Target, Mannose-6-phosphate isomerase type II C-terminal domain-containing protein: MNNLLRPMYTKKSWGSEIVWAITDHYMAKTVEIEPYKITDLVVYEKKEKHIKVVYGTLVLAIGQCCGDESDLEYFEMPTGWTRYIGPGMMYRYGATHEKVGIEEISSPEMDDAIIITPVDELNFGGSK

Starting antibody Fv, numbered sequentially along each chain: VH: QVQLVQSGSELKKPGASVRISCKASGYTSSDSKFNWVRQAPGQGLEWMGWIKVGTGKPTYAQAFTGRFVFSLDTSVNTAYLQINSLEAGDTAVYYCARQPRGLFFAFAYWGQGTLVTVSS VL: QSALTQPPSASGSPGQSVTISCTGTSSNIGQYNFVSWYQQHPGSAPKLIIYEVSQRASGVPDRFSGSKSGNTASLTVSGLQAEDEADYYCSSYAGKNRVVFGGGTKLTVL

Predicted complex (target, then binder):
């Protein structure tokens, strides 16, 4: 059984994550997304989670595994809304003009994400 | 700053094909899609669909699921629109357009447009 | 036939305000806030002026504002200037990764 002695902060190009609990049975994470940023498009093989929007409005793009952005549906989730995201669901978070914060409660699987589209896969040989 | 530079105007006969290019350059602040938009003379803007960088997978609006083909050449940072079996009704200006990352379905970046004229 | 309905024309005198409507359905404007406005001068590509219903694009003057109520989005141009004479188009996400445009409104400054 692994327990965190202190919250684990990770800075991302789009915002930040804070893992504040992890056990053999669950993981708890705060996710903050800066205005006009998006996350990687990912799918988890085993991890399942519930998310809750704590502030702002979350844009959730979600679809079935093995697709791409053509297979995504877009949902605008205001503060207080919740959503289940199960294994095999492909999803990406985004923020509009306001910063958004969400809480994730999940099963404890680590390192089982498959990145479908990284946030940094943008253009032909990007520059500047 | 993203720049989209399109190929020059085309004059074609019915039944021919045309291929329009859209070369992207500049900083990578846009999403992974190239959108195509048509504007026939005296008419408004019409979304044709998009093609995704990375997979090369196109998505077409219903009206454009036949003679219109989107493609990419990543080696030269260029998206293409090919129109086969041209008809007089295909006369229009064709734009490529892209959205900044995080501006959902809002096209801030436009090519200058390519006029295709189809006449017999 | 456009999925979003705009008046074909609008007009105002310099310094006045004009509002252009864009009416869709519960399947687009009524459901989503992914609503944009574009300005197009003759011979030029469209220019994004409003996104997310009411957010001004970079460099767009404060006299351009956007709103929506129910299935109708509105663009208001206040303090009209001659350079505002152009065609204006609204757009909306329509679900299933589709975007729809309005038919356009020709704004004349008298």
């Amino acid at each position: 059984m692994n327990n965190l002695l202190r919250p684990m902060y990770t800075k991302k190009s789009w915002g930040s994550e804070i893992v504040w609990a992890i056990t053999d049975h669950y993981m708890a994470k705060t996710v903050e997304i800066e205005p006009y940023k998006i996350t990687d498009l990912v799918v988890y093989e085993k991890k399942e989670k519930h998310i809750k929007v704590v502030y702002g409005t979350l844009v959730l793009a979600i679809g079935q595994c093995c697709g791409d952005e053509s297979d995504l549906e877009y949902f605008e989730m205001p503060t207080g809304w919740t959503r289940y995201i199960g294994p095999g669901m492909m999803y990406r978070y985004g923020a509009t003009h306001e910063k958004v914060g969400i809480e994730e409660i999940s099963s404890p699987e680590m390192d089982d994400a498959i990145i479908i589209t990284p946030v940094d896969e943008l253009n032909f040989g990007g520059s500047k | 700053q993203v720049q989209l530079v399109q190929s020059g105007s085309e004059l074609k006969k019915p039944g021919a094909s045309v291929r329009i290019s859209c070369k992207a350059s500049g900083y990578t602040s846009s999403d992974s899609k190239f959108n195509w938009v048509r504007q026939a003379p005296g008419q408004g803007l019409e979304w044709m669909g998009w093609i995704k960088v990375g997979t090369g997978k196109p998505t077409y609006a219903q009206a454009f699921t036949g003679r219109f083909v989107f493609s990419l050449d990543t080696s030269v940072n260029t998206a293409y629109l090919q129109i086969n079996s041209l008809e007089a009704g295909d006369t229009a200006v064709y734009y490529c357009a892209r959205q900044p990352r995080g501006l959902f379905f809002a096209f801030a970046y436009w090519g200058q447009g390519t006029l295709v004229t189809v006449s017999s | 036939q456009s999925a979003l309905t705009q008046p074909p024309s609008a007009s105002g005198s310099p310094g006045q305000s004009v509002t252009i409507s864009c009416t869709g359905t519960s399947s687009n404007i009524g459901q989503y806030n992914f609503v944009s406005w574009y300005q197009q001068h003759p011979g030029s590509a469209p220019k994004l002026i409003i996104y997310e219903v009411s957010q001004r694009a970079s460099g767009v003057p404060d006299r351009f504002s956007g709103s929506k109520s129910g299935n109708t989005a509105s663009l208001t141009v206040s303090g009209l200037q001659a350079e505002d004479e152009a065609d204006y188009y609204c757009s909306s996400y329509a679900g299933k990764n589709r975007v729809v445009f309005g038919g356009g409104t020709k704004l004349t400054v008298l």

All structures were predicted, and every outcome came from comparing computed interfaces, not from measurement.

## Variant 1: light-chain Gly95Val

Light-chain Gly95Val, in CDR-L3, reduced predicted binding relative to the starting design, which was the first template. Glycine had only grazed target Glu73, and valine did no more. Its neighbours, however, lost hydrogen bonds: one from the backbone of light-chain Lys96 to target Glu73, and one from light-chain Asn97 to the backbone of target Glu69. The bond from heavy-chain Arg98 to target Asn123 also disappeared. A branched side chain may have disturbed a loop shape that glycine allowed. The change was dropped.

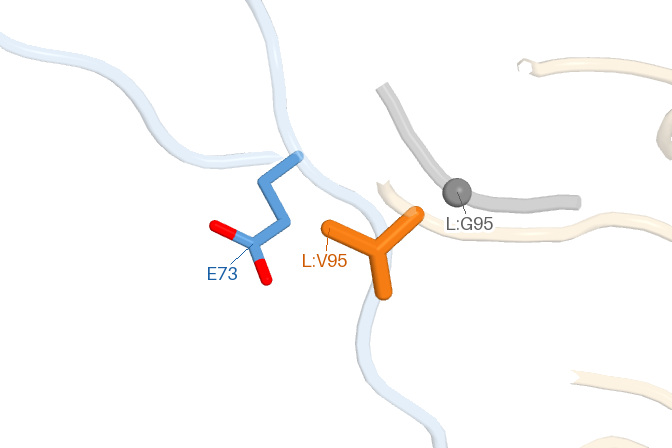
Light-chain Gly95Val beside target Glu73, with the old side chain in gray, the new one in orange and the target in blue. Here and below, any dashes link polar atoms that lie close in one sampled model; some don't hold up in repeat predictions, and the text doesn't count them.

## Variant 2: heavy-chain Thr59Ser

With heavy-chain Thr59Ser, in CDR-H2, predicted binding was essentially unchanged. Both residues made only marginal contact with target Ser70, so the methyl group of threonine appeared to contribute little. The template stayed as it was.

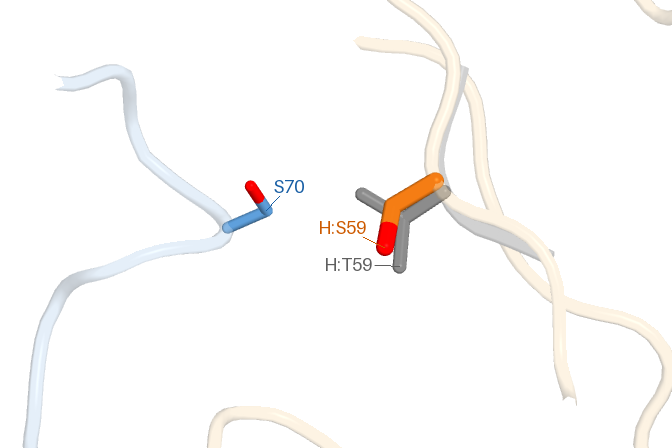
Heavy-chain Thr59Ser next to target Ser70.

## Variant 3: heavy-chain Lys52Tyr

Heavy-chain Lys52Tyr, in CDR-H2, improved predicted binding. Like lysine, tyrosine rested against target Glu69 and hydrogen-bonded to target Thr117. Elsewhere, heavy-chain Ser32 gained a hydrogen bond to target Glu69, while heavy-chain Arg98 lost its bond to target Asn123.

Because the direct partners were the same, the contacts did not fully explain the gain. A rigid, neutral ring plausibly gave a better packing surface than a flexible, charged chain, while still offering a hydrogen-bonding tip. This variant became the template.

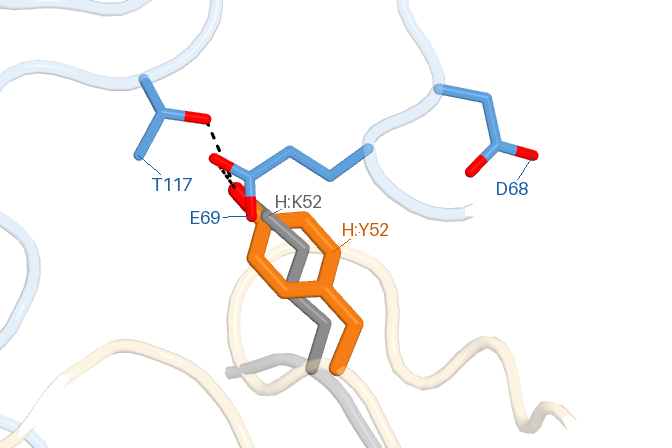
Heavy-chain Lys52Tyr with target Asp68, Glu69 and Thr117.

## Variant 4: heavy-chain Tyr52Arg + light-chain Asn97Gly

The combination heavy-chain Tyr52Arg + light-chain Asn97Gly was inferior to the template by the score. Arginine formed a salt bridge with target Glu69, but gave up the hydrogen bond to target Thr117 and brought its positive charge close to target Arg92. In CDR-L3, glycine lost the bond that asparagine had made to the backbone of target Glu69 and merely brushed target Leu72. Hydrogen bonds from heavy-chain Ser32 to target Glu69 and between the backbones of heavy-chain Gly26 and target Gly126 also went.

Repulsion and lost bonds may have outweighed the salt bridge, although the effects of the two changes could not be separated. Neither was kept.

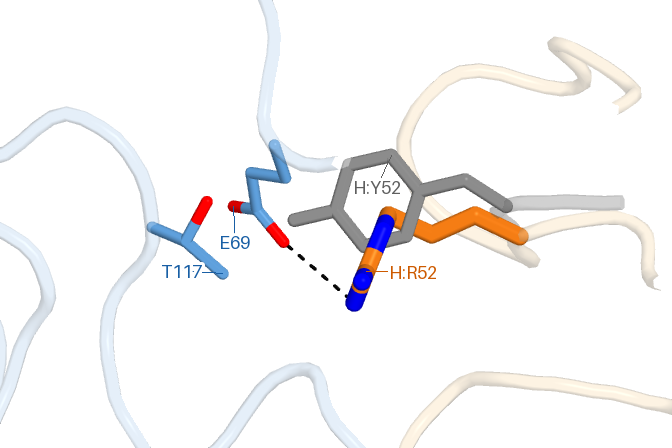
Heavy-chain Tyr52Arg with target Glu69 and Thr117.

## Variant 5: heavy-chain Tyr27Ser

Heavy-chain Tyr27Ser, in CDR-H1, left predicted binding about the same. Tyrosine had skimmed Gly125, Gly126 and Lys128 at the end of the target chain, whereas serine made no consistent contact. The backbone hydrogen bond between heavy-chain Gly26 and target Gly126 was lost at no evident cost, suggesting that this glycine-rich tip mattered little. The template retained tyrosine.

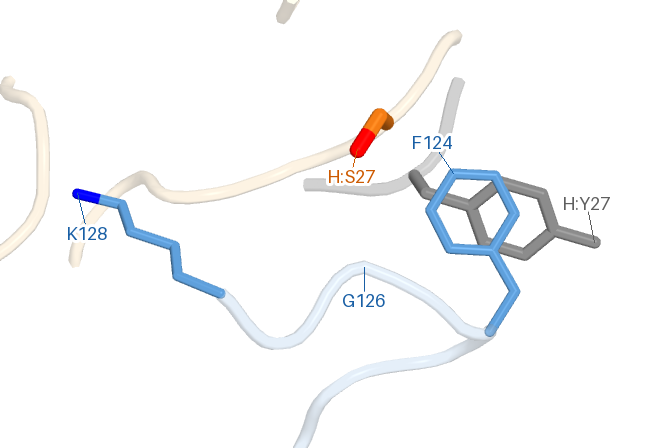
Heavy-chain Tyr27Ser near target Phe124, Gly126 and Lys128.

## Variant 6: heavy-chain Asp31Ala + Phe105Tyr

After heavy-chain Asp31Ala + Phe105Tyr, predicted binding was greatly reduced. In the template, Asp31 of CDR-H1 had lightly touched target Leu122, and Phe105 of CDR-H3 had lain against target Tyr74. The variant could not be placed reliably on the target, so there were no new contacts to interpret, and this result alone could not apportion the loss. Both changes were discarded.

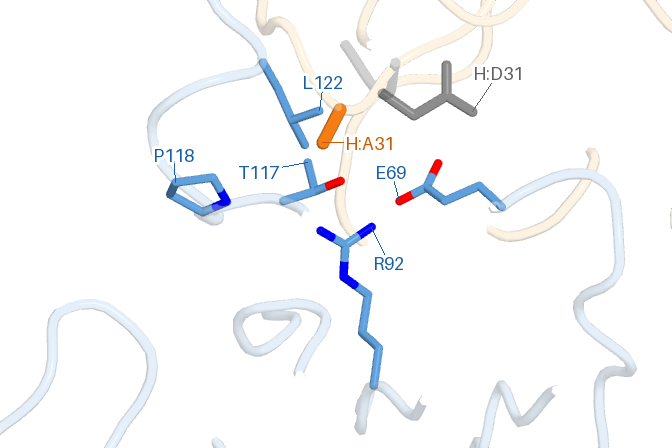
Heavy-chain Asp31Ala, with the variant laid onto the earlier design's pose, near target Glu69, Arg92, Thr117, Pro118 and Leu122.

## Variant 7: heavy-chain Gly54Ser + Phe104Tyr

Heavy-chain Gly54Ser + Phe104Tyr proved superior by the score. In CDR-H2, serine made a hydrogen bond to target Glu69 where glycine had lacked any stable contact. In CDR-H3, tyrosine kept the ring's packing against target Val59, Tyr74 and Thr96, though not against Ile38 and Gly94.

Nearby contacts rearranged. Heavy-chain Tyr52 lost its bond to target Thr117 and took over packing against target Ser70 from heavy-chain Trp50. Heavy-chain Thr55 settled against target Asp68, and light-chain Asn97 moved its hydrogen bond from the backbone of target Glu69 to that of Ser70. The new serine bond was a plausible source of the gain, but neither change was tested alone. Both entered the template, joining Tyr52.

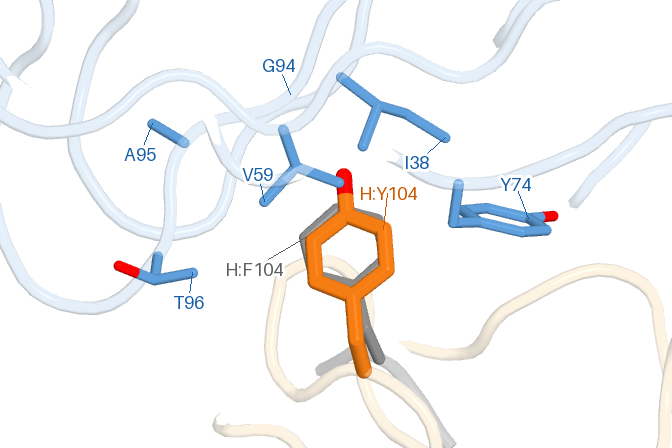
Heavy-chain Phe104Tyr among target Ile38, Val59, Tyr74, Gly94, Ala95 and Thr96.

## Variant 8: heavy-chain Asp31Ser + Tyr52Arg

Heavy-chain Asp31Ser + Tyr52Arg sharply reduced predicted binding, and the antibody shifted on the target. Where tyrosine had covered target Glu69 and Ser70, arginine formed a salt bridge with target Asp71 and a hydrogen bond to the backbone of Leu72. The new serine only grazed target Ser70 and Asp71.

Heavy-chain Ser32 lost its contacts with target Glu69 and Leu122. Target Phe124 left heavy-chain Phe34 and met heavy-chain Pro100, Leu103 and Ala108. The new contacts apparently did not compensate for the old arrangement, and either change could have driven the shift. The template was retained.

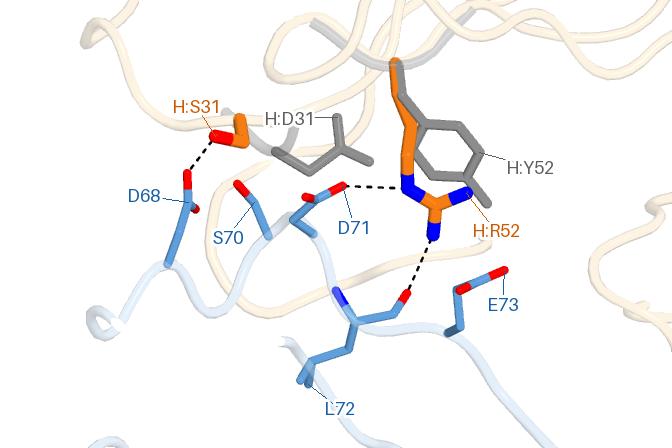
Heavy-chain Asp31Ser + Tyr52Arg, with the old binder laid onto the new pose, beside target Asp68, Ser70, Asp71, Leu72 and Glu73.

## Variant 9: light-chain Tyr93Lys

The CDR-L3 change light-chain Tyr93Lys was inferior by the score. Tyrosine had packed against target Tyr74, while lysine made only glancing contact with it and with target Glu73. Light-chain Lys96 gained packing against target Glu73, but heavy-chain Ser32 and Asn77 lost theirs against target Leu122 and Phe124, respectively. A slender, charged chain probably could not replace the broad aromatic surface, even with a glutamate nearby. The change was not adopted.

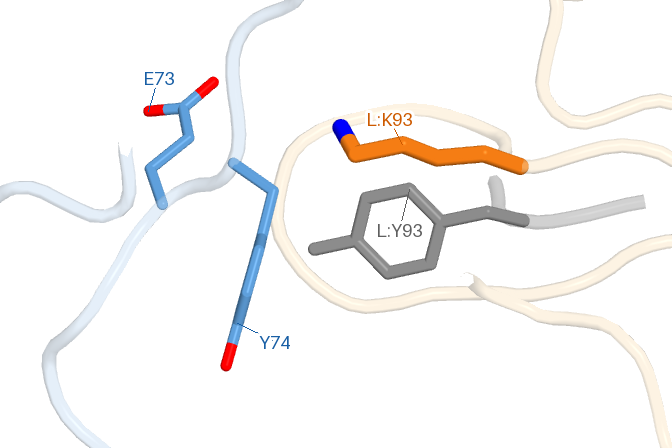
Light-chain Tyr93Lys with target Glu73 and Tyr74.

## Variant 10: heavy-chain Tyr52Lys + Thr55Asn

With heavy-chain Tyr52Lys + Thr55Asn, both in CDR-H2, predicted binding was reduced. Lysine made a salt bridge with target Glu69, but lost the packing against target Ser70 and sat near the like charge of target Arg92. Asparagine gave up threonine's contact with target Asp68. Heavy-chain Asp31 gained a salt bridge to target Arg92, while heavy-chain Ser32 again lost hold of target Glu69 and Leu122.

Although the second change confounded the result, it agreed with the earlier variants in suggesting that heavy-chain position 52 was better served by a neutral ring than by a positive charge. The pair was set aside.

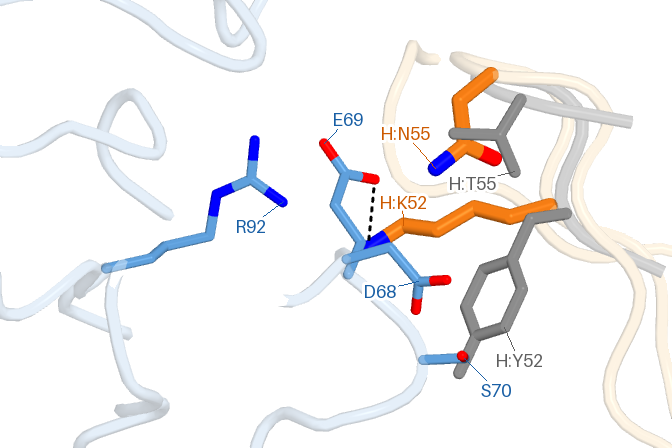
Heavy-chain Tyr52Lys + Thr55Asn with target Asp68, Glu69, Ser70 and Arg92.

## Variant 11: heavy-chain Phe105Tyr

On its own, heavy-chain Phe105Tyr greatly reduced predicted binding. The packing of phenylalanine against target Tyr74 dwindled to a faint touch. The added hydroxyl may have lacked room or a polar partner, though this local loss did not fully explain so large a drop. The change could by itself have accounted for the outcome of variant 6, which left the role of heavy-chain Asp31Ala unknown. Phenylalanine stayed in the template.

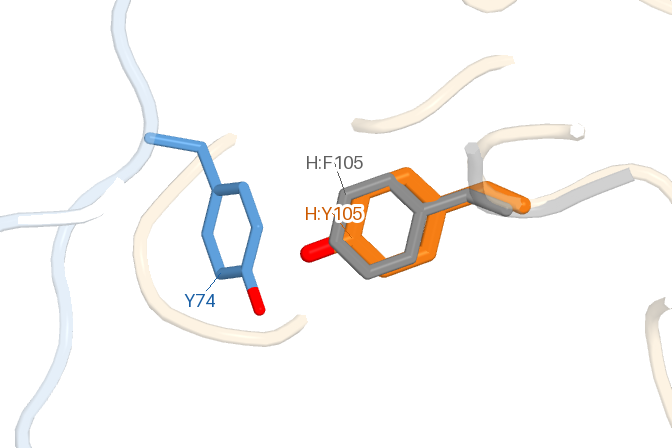
Heavy-chain Phe105Tyr beside target Tyr74.

## Variant 12: heavy-chain Ser30Thr

Heavy-chain Ser30Thr, in CDR-H1, was about level with the template by the score. Either residue only just reached target Leu122, and the extra methyl group found no new partner. It was not carried forward.

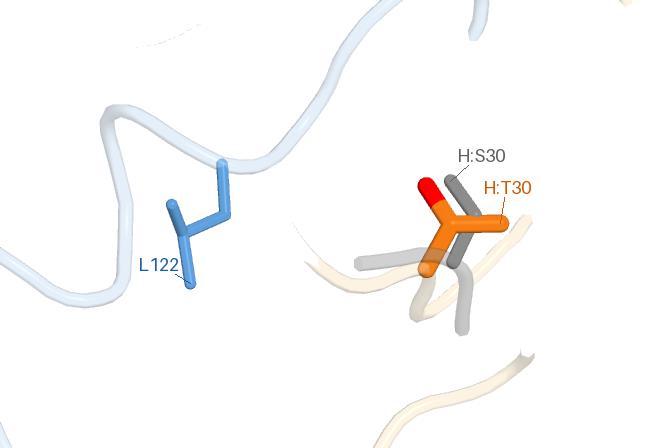
Heavy-chain Ser30Thr near target Leu122.

## Variant 13: heavy-chain Phe34Met

Following heavy-chain Phe34Met, in CDR-H1, predicted binding was effectively unchanged. Methionine packed against target Phe124 as phenylalanine had, although heavy-chain framework residues Thr74 and Asn77 lost their packing with that ring, as did heavy-chain Thr55 with target Asp68. A sizeable hydrophobic side chain seemed sufficient here, aromatic or not. The template kept phenylalanine.

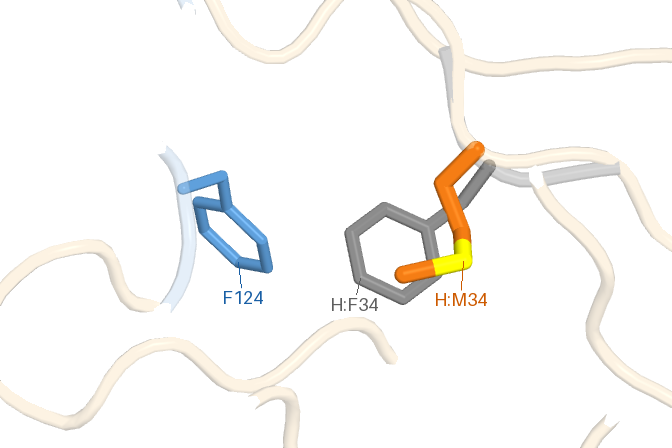
Heavy-chain Phe34Met with target Phe124.

## Variant 14: heavy-chain Asp31Asn + light-chain Asn33Leu

Heavy-chain Asp31Asn + light-chain Asn33Leu was far inferior by the score. The new asparagine hydrogen-bonded to target Arg92, whereas aspartate had only brushed target Leu122. In CDR-L1, leucine preserved both the packing and the backbone hydrogen bond with target Glu76. Heavy-chain Tyr104 gained a bond to the backbone of target Ala95 but lost its packing against Thr96. Hydrogen bonds from light-chain Glu52 to target Thr96 and from heavy-chain Ser32 to target Glu69 also disappeared.

Removing a negative charge near target Arg92 may have hurt, as may placing a hydrophobic group beside target Glu76. The contacts did not settle which, and both changes were dropped.

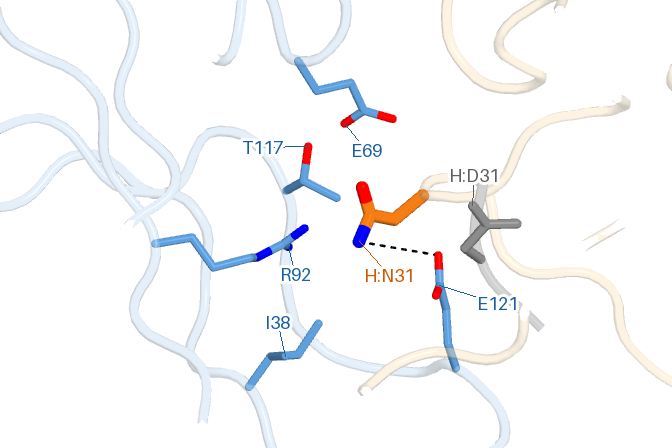
Heavy-chain Asp31Asn, with the old binder laid onto the new pose, near target Ile38, Glu69, Arg92, Thr117 and Glu121.

## Variant 15: light-chain Tyr51Lys

The framework change light-chain Tyr51Lys made no clear difference to predicted binding. Lysine still lay against target Tyr36 but lacked tyrosine's hydrogen bond to it. Light-chain Glu52 also lost its bond to target Thr96, and heavy-chain Ser32 its packing against target Leu122. These contacts appeared dispensable in this setting. The template was left as it stood.

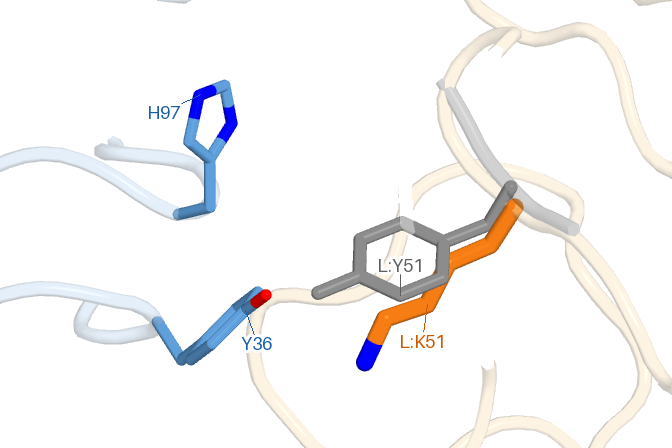
Light-chain Tyr51Lys with target Tyr36 and His97.

## Variant 16: heavy-chain Arg101Trp + Phe105Leu

Heavy-chain Arg101Trp + Phe105Leu, both in CDR-H3, reduced predicted binding severely. Arginine had packed against target Ile38, Val119 and Leu122 and hydrogen-bonded to Asn123, while tryptophan only skimmed target Tyr36, Lys37 and Ala95. Leucine lost phenylalanine's contact with target Tyr74 and found no lasting substitute. Each change thus removed contacts, so neither could be blamed alone, although the result fitted the sensitivity of heavy-chain position 105 in variant 11. Neither was kept.

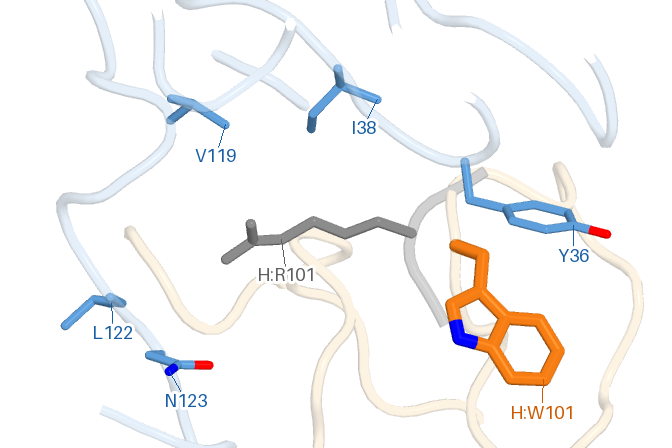
Heavy-chain Arg101Trp with target Tyr36, Ile38, Val119, Leu122 and Asn123.

## The final design

The best design was variant 7, carrying heavy-chain Lys52Tyr + Gly54Ser + Phe104Tyr. Its predicted binding was improved over the start, and its interface was modelled with confidence.

Final sequence: VH: QVQLVQSGSELKKPGASVRISCKASGYTSSDSKFNWVRQAPGQGLEWMGWIYVSTGKPTYAQAFTGRFVFSLDTSVNTAYLQINSLEAGDTAVYYCARQPRGLYFAFAYWGQGTLVTVSS VL: QSALTQPPSASGSPGQSVTISCTGTSSNIGQYNFVSWYQQHPGSAPKLIIYEVSQRASGVPDRFSGSKSGNTASLTVSGLQAEDEADYYCSSYAGKNRVVFGGGTKLTVL

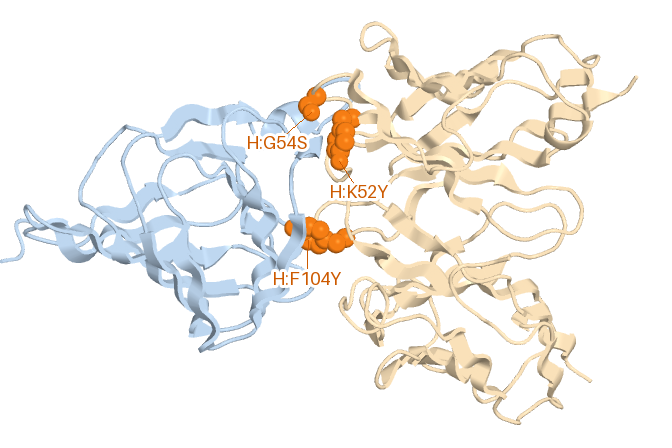
The whole final complex, with the target in pale blue, the binder in pale orange and the side chains that differ from the start as orange spheres.

## What the predictions favored

Around target Tyr74, the predictions favored aromatic side chains: phenylalanine at heavy-chain 105, tyrosine at light-chain 93, and a ring at heavy-chain 104 that also reached target Val59 and Thr96. At target Glu69 and Ser70, they favored neutral residues that could pack or hydrogen-bond, namely heavy-chain Tyr52, with Ser32 and Ser54 nearby. Support for heavy-chain Ser54 and Tyr104 came only as a pair.

Target Phe124 sat among heavy-chain Ala24, Phe34, Val53, Thr74 and Asn77, with methionine also acceptable at 34. Heavy-chain Asp31 and Arg101 and light-chain Asn33 seemed prudent to keep, though they were only ever replaced alongside other changes. The substitutions tried at heavy-chain 27, 30 and 59 and light-chain 51 were tolerated without benefit.

The predictions argued against valine in place of light-chain Gly95, against a positive charge at heavy-chain 52 despite the salt bridges it could form, and against loosening the aromatic packing around target Tyr74, where even one added hydroxyl at heavy-chain 105 was very costly.